# Fitting a helical minibinder to an MBG domain-containing protein

The starting design was a 94-residue minibinder that laid two helices across a mostly loop-built surface of an MBG domain-containing protein from a Gemmatimonadota bacterium. Nothing was measured in a lab: all structures and binding changes here are computed.

Target sequence: MTVWALIGAACFDPTAASQSGTLTLGGTSADQLAFTVQPHRAVARQIITPAVQVTALDPLGNTDVSFTGQVTVSLGTNPGGGFLGGTLTVGAVNGVASFGDLTVSSAGTGYTLVASAPASGAKSATSNAFDITSP

Starting binder: SYEEMERYLQQMEESFNRQAAEAPPERYADFIEFFADVIRRAGRRFGDPEAGERFARYFEEEFERARRRGGDIDMAAVFRRAFERYLRWVRRRQ

A model of the two together, with the target as the first chain:
Amino acid sequence: MTVWALIGAACFDPTAASQSGTLTLGGTSADQLAFTVQPHRAVARQIITPAVQVTALDPLGNTDVSFTGQVTVSLGTNPGGGFLGGTLTVGAVNGVASFGDLTVSSAGTGYTLVASAPASGAKSATSNAFDITSP
Amino acid sequence: SYEEMERYLQQMEESFNRQAAEAPPERYADFIEFFADVIRRAGRRFGDPEAGERFARYFEEEFERARRRGGDIDMAAVFRRAFERYLRWVRRRQ
Repeated sequence: MTVWALIGAACFDPTAASQSGTLTLGGTSADQLAFTVQPHRAVARQIITPAVQVTALDPLGNTDVSFTGQVTVSLGTNPGGGFLGGTLTVGAVNGVASFGDLTVSSAGTGYTLVASAPASGAKSATSNAFDITSP
Repeated sequence: SYEEMERYLQQMEESFNRQAAEAPPERYADFIEFFADVIRRAGRRFGDPEAGERFARYFEEEFERARRRGGDIDMAAVFRRAFERYLRWVRRRQ
């Protein structure tokens, strides 16, 4: 065991040390997004319920309760050739963005949503697959 | 309110343009019908059904004008022209 290995890994990299447990000021940066309420099966052109929720996470995977940035959802996998309607960009409250009026135009199996927050630097997230049934 | 509706339409423009760019032209009529319905519902939800109806009608009219010209339809221009007409209508009511 050498003192150099301990110094090189922890003591002489001030950016690494200063980044341990680092939180962003202002609440507009985050590390990652996650779908914490997934999109459920719904009927085409009807609102998806319960409201989809996307949560901003810190590097440890905990909710970043300081995050208030904007989160945007879009269609990922689009098996029915559908269109996504509703309020697609929502500001987070205590790290959580809630999408309560989403609709998909067309039936199909295996749709996904993609959540992004491009101004935040957060990694995007893809939802679980969900199905849209015919009215 | 008109302010809520305007903010909603501003957000929708980016989403509409992105989705239109990926849609094949034969789906444009269905696309317009879907978004017109979404906009009408938003107007009702924001407590101003006349605003939702007005934008939706401008939106449908601008699409029909673009379709009648023939050739490739510029869907982003359809939305933008409808929005500009809508904003003029809102200002006249204030």

On binder helix 1, Y8 rested against target T87, and Q19 hydrogen-bonded to the backbone of target L84. On helix 2, R27, F31 and F34 gathered around target F83, while R27 and R41 bonded to the target backbone at G81 and R45, respectively. The binder's own R45 formed a salt bridge with target D101.

Each candidate mutated the current lead, the best binder so far, which was initially the starting design.

## The F83 loop and its flanks

F31Y+F34Q changed two binder rings: F31 lay against target F83, and F34 contacted target R45, F83, L84, G85, T103 and S105. Computed binding fell sharply. No reliable pose emerged, possibly because polar groups were costly to bury in this patch.

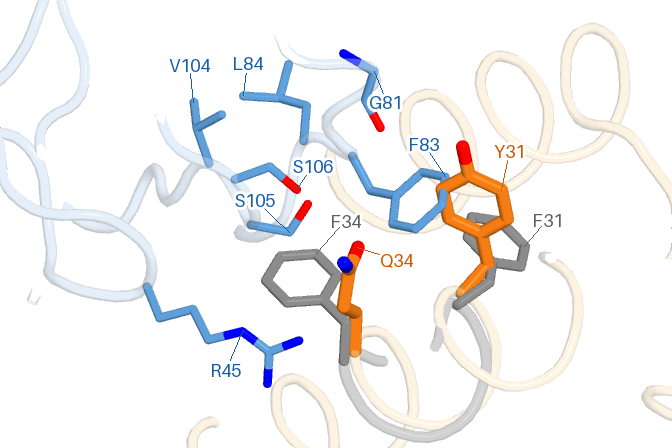
F31Y+F34Q laid onto the earlier pose near target F83, L84 and S105, with old side chains gray, new ones orange and target residues blue. Each close-up shows one of several predicted models, with close polar atoms joined by dashes; the description keeps to bonds found in a majority of the models.

Q11E+F34I replaced the same F34 ring along with Q11, which grazed target T87, L88 and T89. This candidate was predicted to bind far worse and could not be placed with confidence. Isoleucine is hydrophobic but may not fill the space of a flat ring, and the added charge could also have contributed.

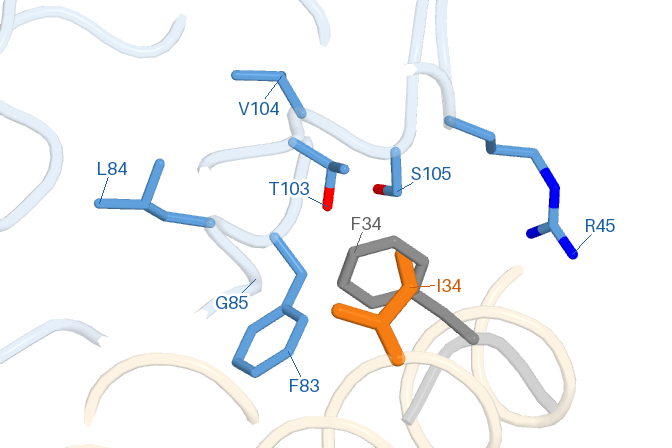
F34I among target R45, F83, L84 and T103.

Y8R+E33Q altered the tyrosine on target T87 and a glutamate that skimmed target R45. Predicted binding hardly moved. R8 only brushed T87, Q33 had no lasting partner, and binder Q19 gained contact with target F83. Neither original side chain appeared essential.

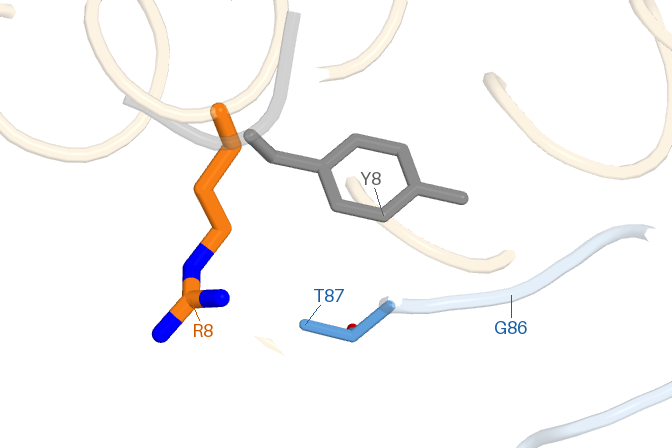
Y8R beside target G86 and T87.

Q19M+F34I paired the isoleucine swap with removal of the glutamine bonded to target L84. Computed binding dropped steeply, leaving no dependable pose. Methionine cannot reproduce the amide's hydrogen bonding, so either mutation could have been responsible.

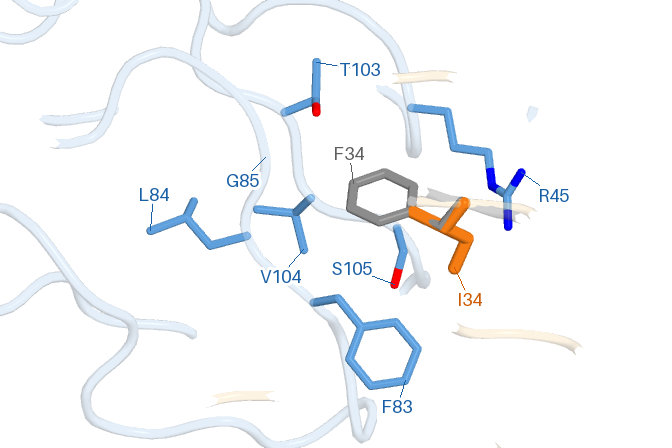
F34I laid onto the earlier pose, near target F83, G85 and T103.

## Along target G86 to T89 and across to helix 2

Q11N alone shortened the glutamine that lightly touched target T87 through T89. The candidate was predicted to bind about as well as the current lead and was not kept. N11 contacted target T89 and bonded to the backbones of L88 and T89, so extra hydrogen bonds did not guarantee a gain.

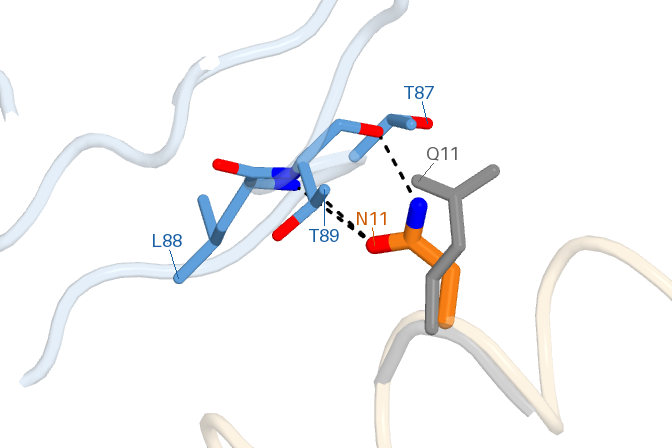
Q11N near target T87, L88 and T89, with the old binder laid onto the new pose.

Y8F+E33D removed the hydroxyl from the ring on target T87 and shortened the acid near target R45. Computed binding went up, making this the current lead. F8 settled against target G86, and D33 formed a salt bridge with target R45. Binder F34 also reached target V104, and binder R41 met target I47. The shorter acid may have positioned its charge better, though neither mutation was tested alone.

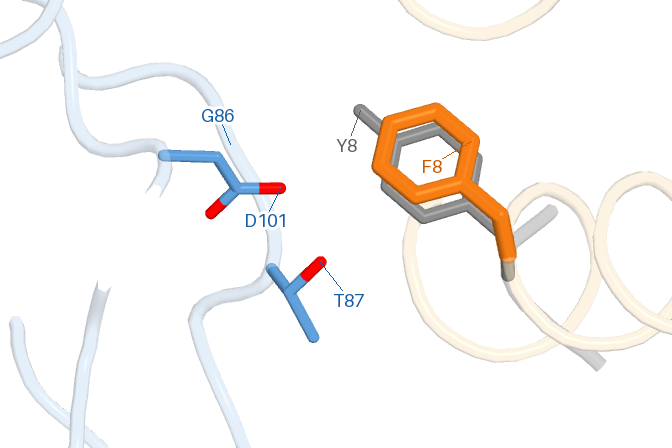
Y8F near target G86, T87 and D101.

Q11T+R27L changed the glutamine skimming target T87 through T89 and the arginine that contacted target F83 and bonded to G81. The pair was predicted to bind worse. T11 only grazed T89, while L27 stayed against F83 without the backbone bond, a plausible source of the loss.

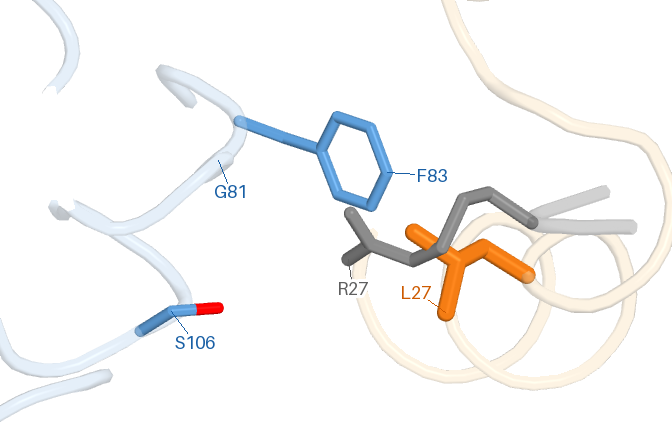
R27L near target G81, F83 and S106.

Q11N+F34L combined the shorter amide near target T89 with leucine in place of the ring between target F83 and T103. Predicted binding plunged, and the pose became uncertain. Since Q11N had been neutral in the starting design, the missing ring was the likelier cause.

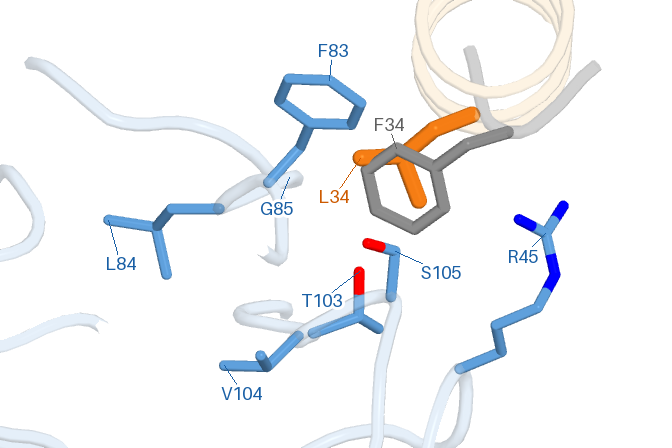
F34L among target F83, T103, V104 and S105.

## Around target L84 and L88

R18H+Q19M replaced an arginine with no regular target partner and the glutamine bonded to target L84. Computed binding went far down. M19 lay against target F83 and L84 without the hydrogen bond. Binder M12 took over from F8 at target G86, and binder R41 left target I47. The lost backbone bond may explain the drop, although R18H cannot be excluded.

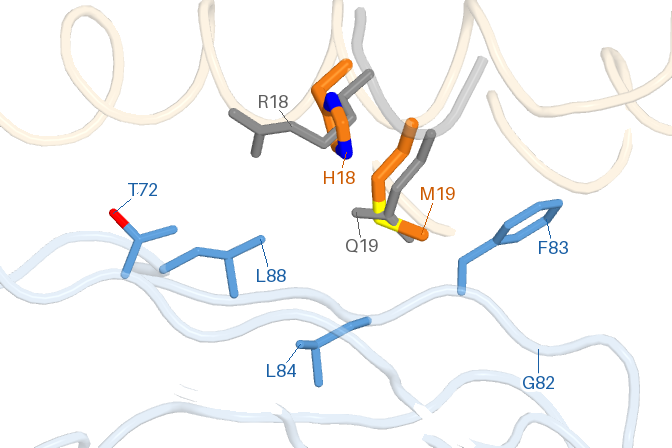
R18H+Q19M near target F83, L84 and L88.

F8Y+F35Q restored the hydroxyl beside target G86 and replaced a ring in faint contact with target F83 and L84. Predicted binding held level, so the current lead stayed. Y8 touched target G86 and T87, Q35 grazed L84, and binder R41 lost target I47. Tolerance of tyrosine hinted that E33D had mattered more in the earlier gain.

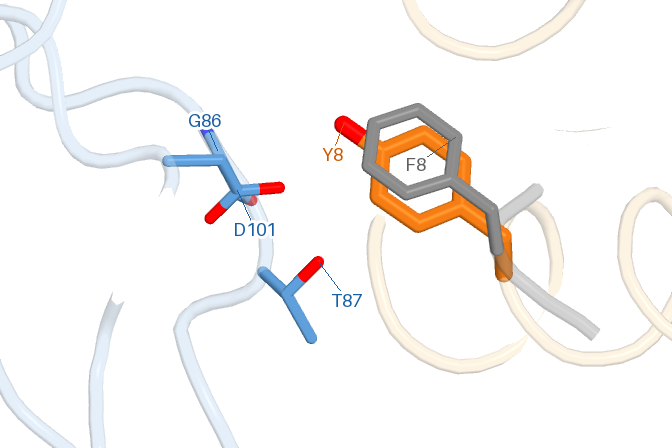
F8Y beside target G86 and T87.

Q19E+A23L put a charge on the partner of target L84 and enlarged a binder loop alanine that just reached target F83. This candidate was predicted to bind worse. E19 kept a backbone bond to L84 but no longer nestled against it, while L23 met F83. Binder F34 and R41 lost target V104 and I47, respectively, suggesting a less snug fit.

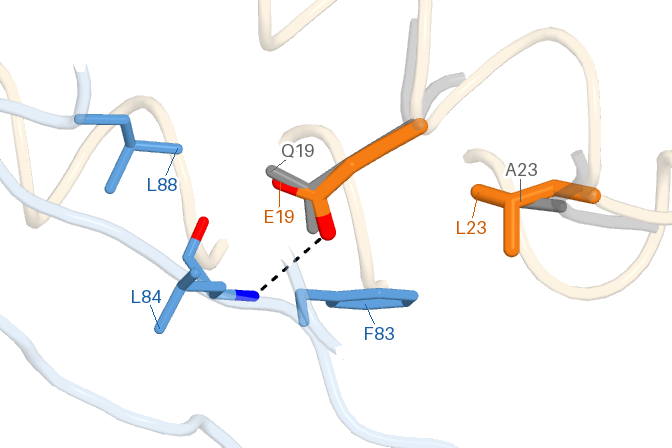
Q19E+A23L near target F83, L84 and L88.

S15W put tryptophan in place of a serine that brushed target L88. Computed binding fell heavily. With no trustworthy pose to inspect, the likely reason was too little room for so large a ring.

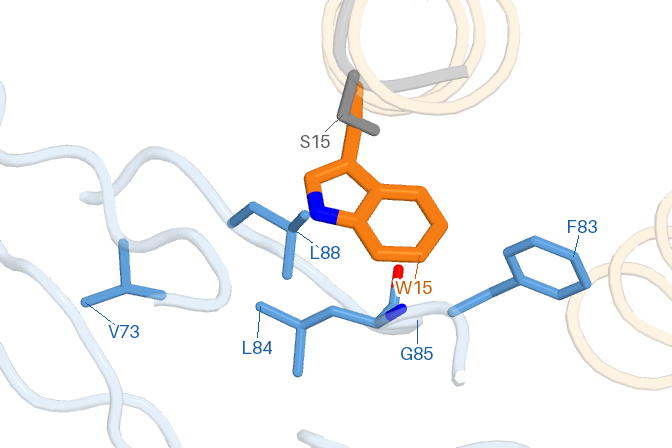
S15W laid onto the earlier pose, near target V73, L84 and L88.

## Helix 2 from target D101 to G81

R41Y replaced the arginine that bonded to the backbone of target R45 and leaned on target I47. The result was predicted to bind much worse. Y41 contacted target I47 and D101 but made no backbone bond. A rigid, neutral ring may suit the space beside acidic D101 less well than a flexible, positive side chain.

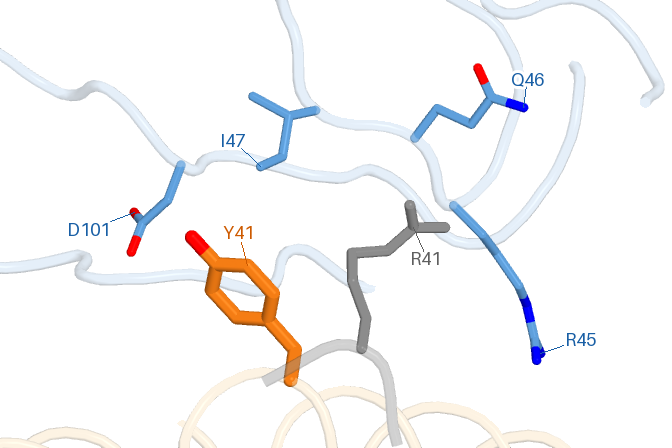
R41Y among target R45, Q46, I47 and D101.

R27Q+F34A shortened the arginine bonded to target G81 and cut away the ring between target F83 and T103. Computed binding declined steeply. Q27 only skimmed G81, and A34 retained just F83. Binder F35 gained contact with F83, but D33 lost its salt bridge to target R45. Alanine probably left a gap, with R27Q perhaps adding to the cost.

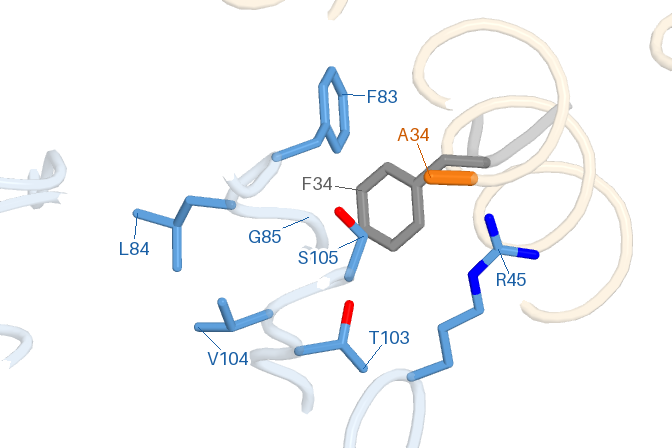
F34A near target R45, F83, T103 and S105.

## Helix 1 and the rim around target F83

Q11N+D30E shortened the glutamine grazing target T87 through T89 and lengthened an aspartate that scarcely reached target R45 and F83. Predicted binding improved, and both mutations joined the current lead. N11 bonded to the backbone of T89, while E30 rested against F83. Given the earlier neutral result for Q11N, glutamate's extra reach may have helped, alone or together with N11.

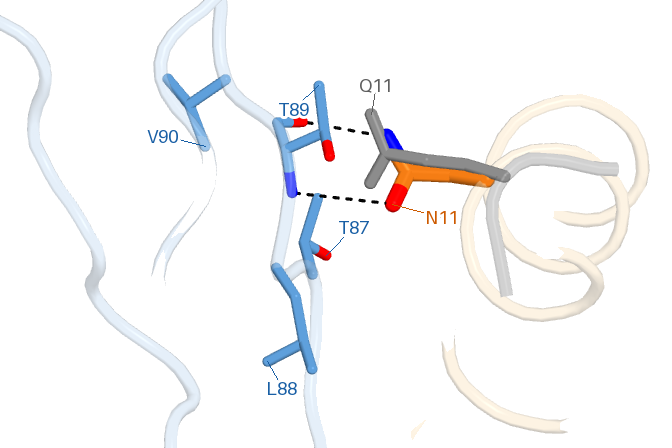
Q11N alongside target T87, L88, T89 and V90.

Y2L changed a helix 1 tyrosine that had no persistent contact with the target. Computed binding was essentially unchanged, and the mutation was dropped. L2 found no partner either, consistent with a position outside the interface.

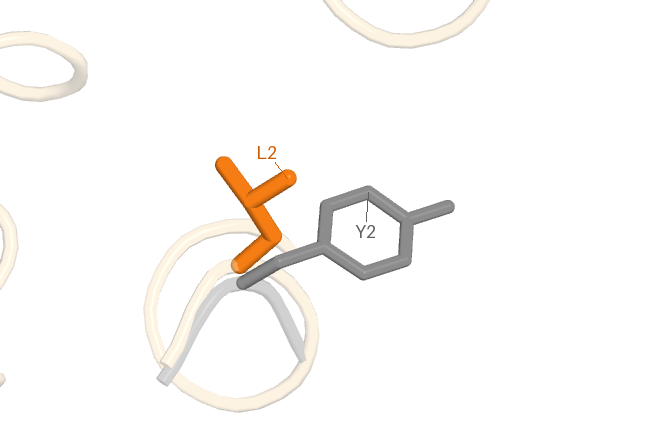
Y2L, with no target residue close enough to draw.

F31M exchanged a ring lying against target F83 for a flexible hydrophobic chain. It was predicted to bind better and became the current lead. M31 kept the contact, and binder F35 also closed in on F83, suggesting that methionine let its neighbors fit more closely. Binder R41 lost both its backbone bond to target R45 and its contact with target I47, so those interactions were apparently dispensable here.

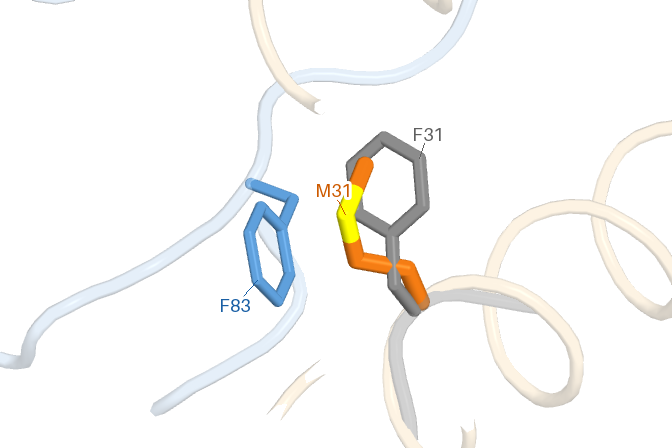
F31M beside target F83.

## The whole interface

The best design carried Y8F+Q11N+D30E+F31M+E33D. It was predicted to bind far better than the start, with a confidently modelled interface.

Final binder: SYEEMERFLQNMEESFNRQAAEAPPERYAEMIDFFADVIRRAGRRFGDPEAGERFARYFEEEFERARRRGGDIDMAAVFRRAFERYLRWVRRRQ

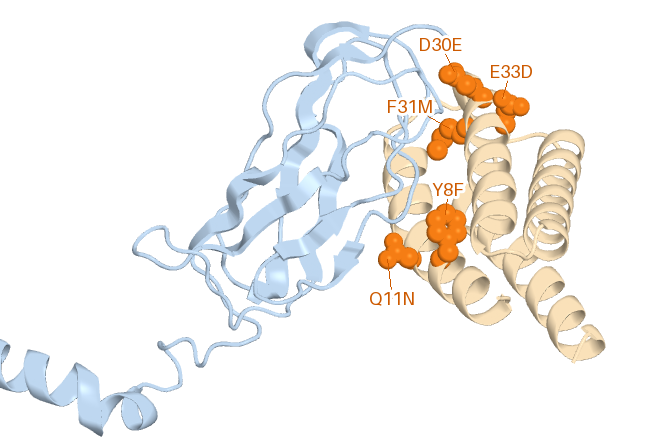
The final complex, with the target pale blue, the binder pale orange and side chains that differ from the start as orange spheres.

For this target, the predictions favor phenylalanine at binder position 34, spanning target R45, F83 to G85, and T103 to S105. Every candidate that replaced it was predicted to bind far worse, although each carried a second mutation. Around target F83, they favor close packing from flexible M31 and long E30, supported by binder A23, R27 and F35.

The favored polar residues are binder Q19 and R27, which bond to the target backbone at L84 and G81, and binder D33 and R45, which pair with target R45 and D101, respectively. Binder N11 adds backbone bonds at target L88 and T89, though it brought no gain alone. Binder positions 2 and 8 appear tolerant.

The predictions argue against aliphatic or polar replacements for binder F34, a bulky residue at 15 and tyrosine at 41. Less directly, they also discourage giving up the neutral amide at 19 or the arginine at 27.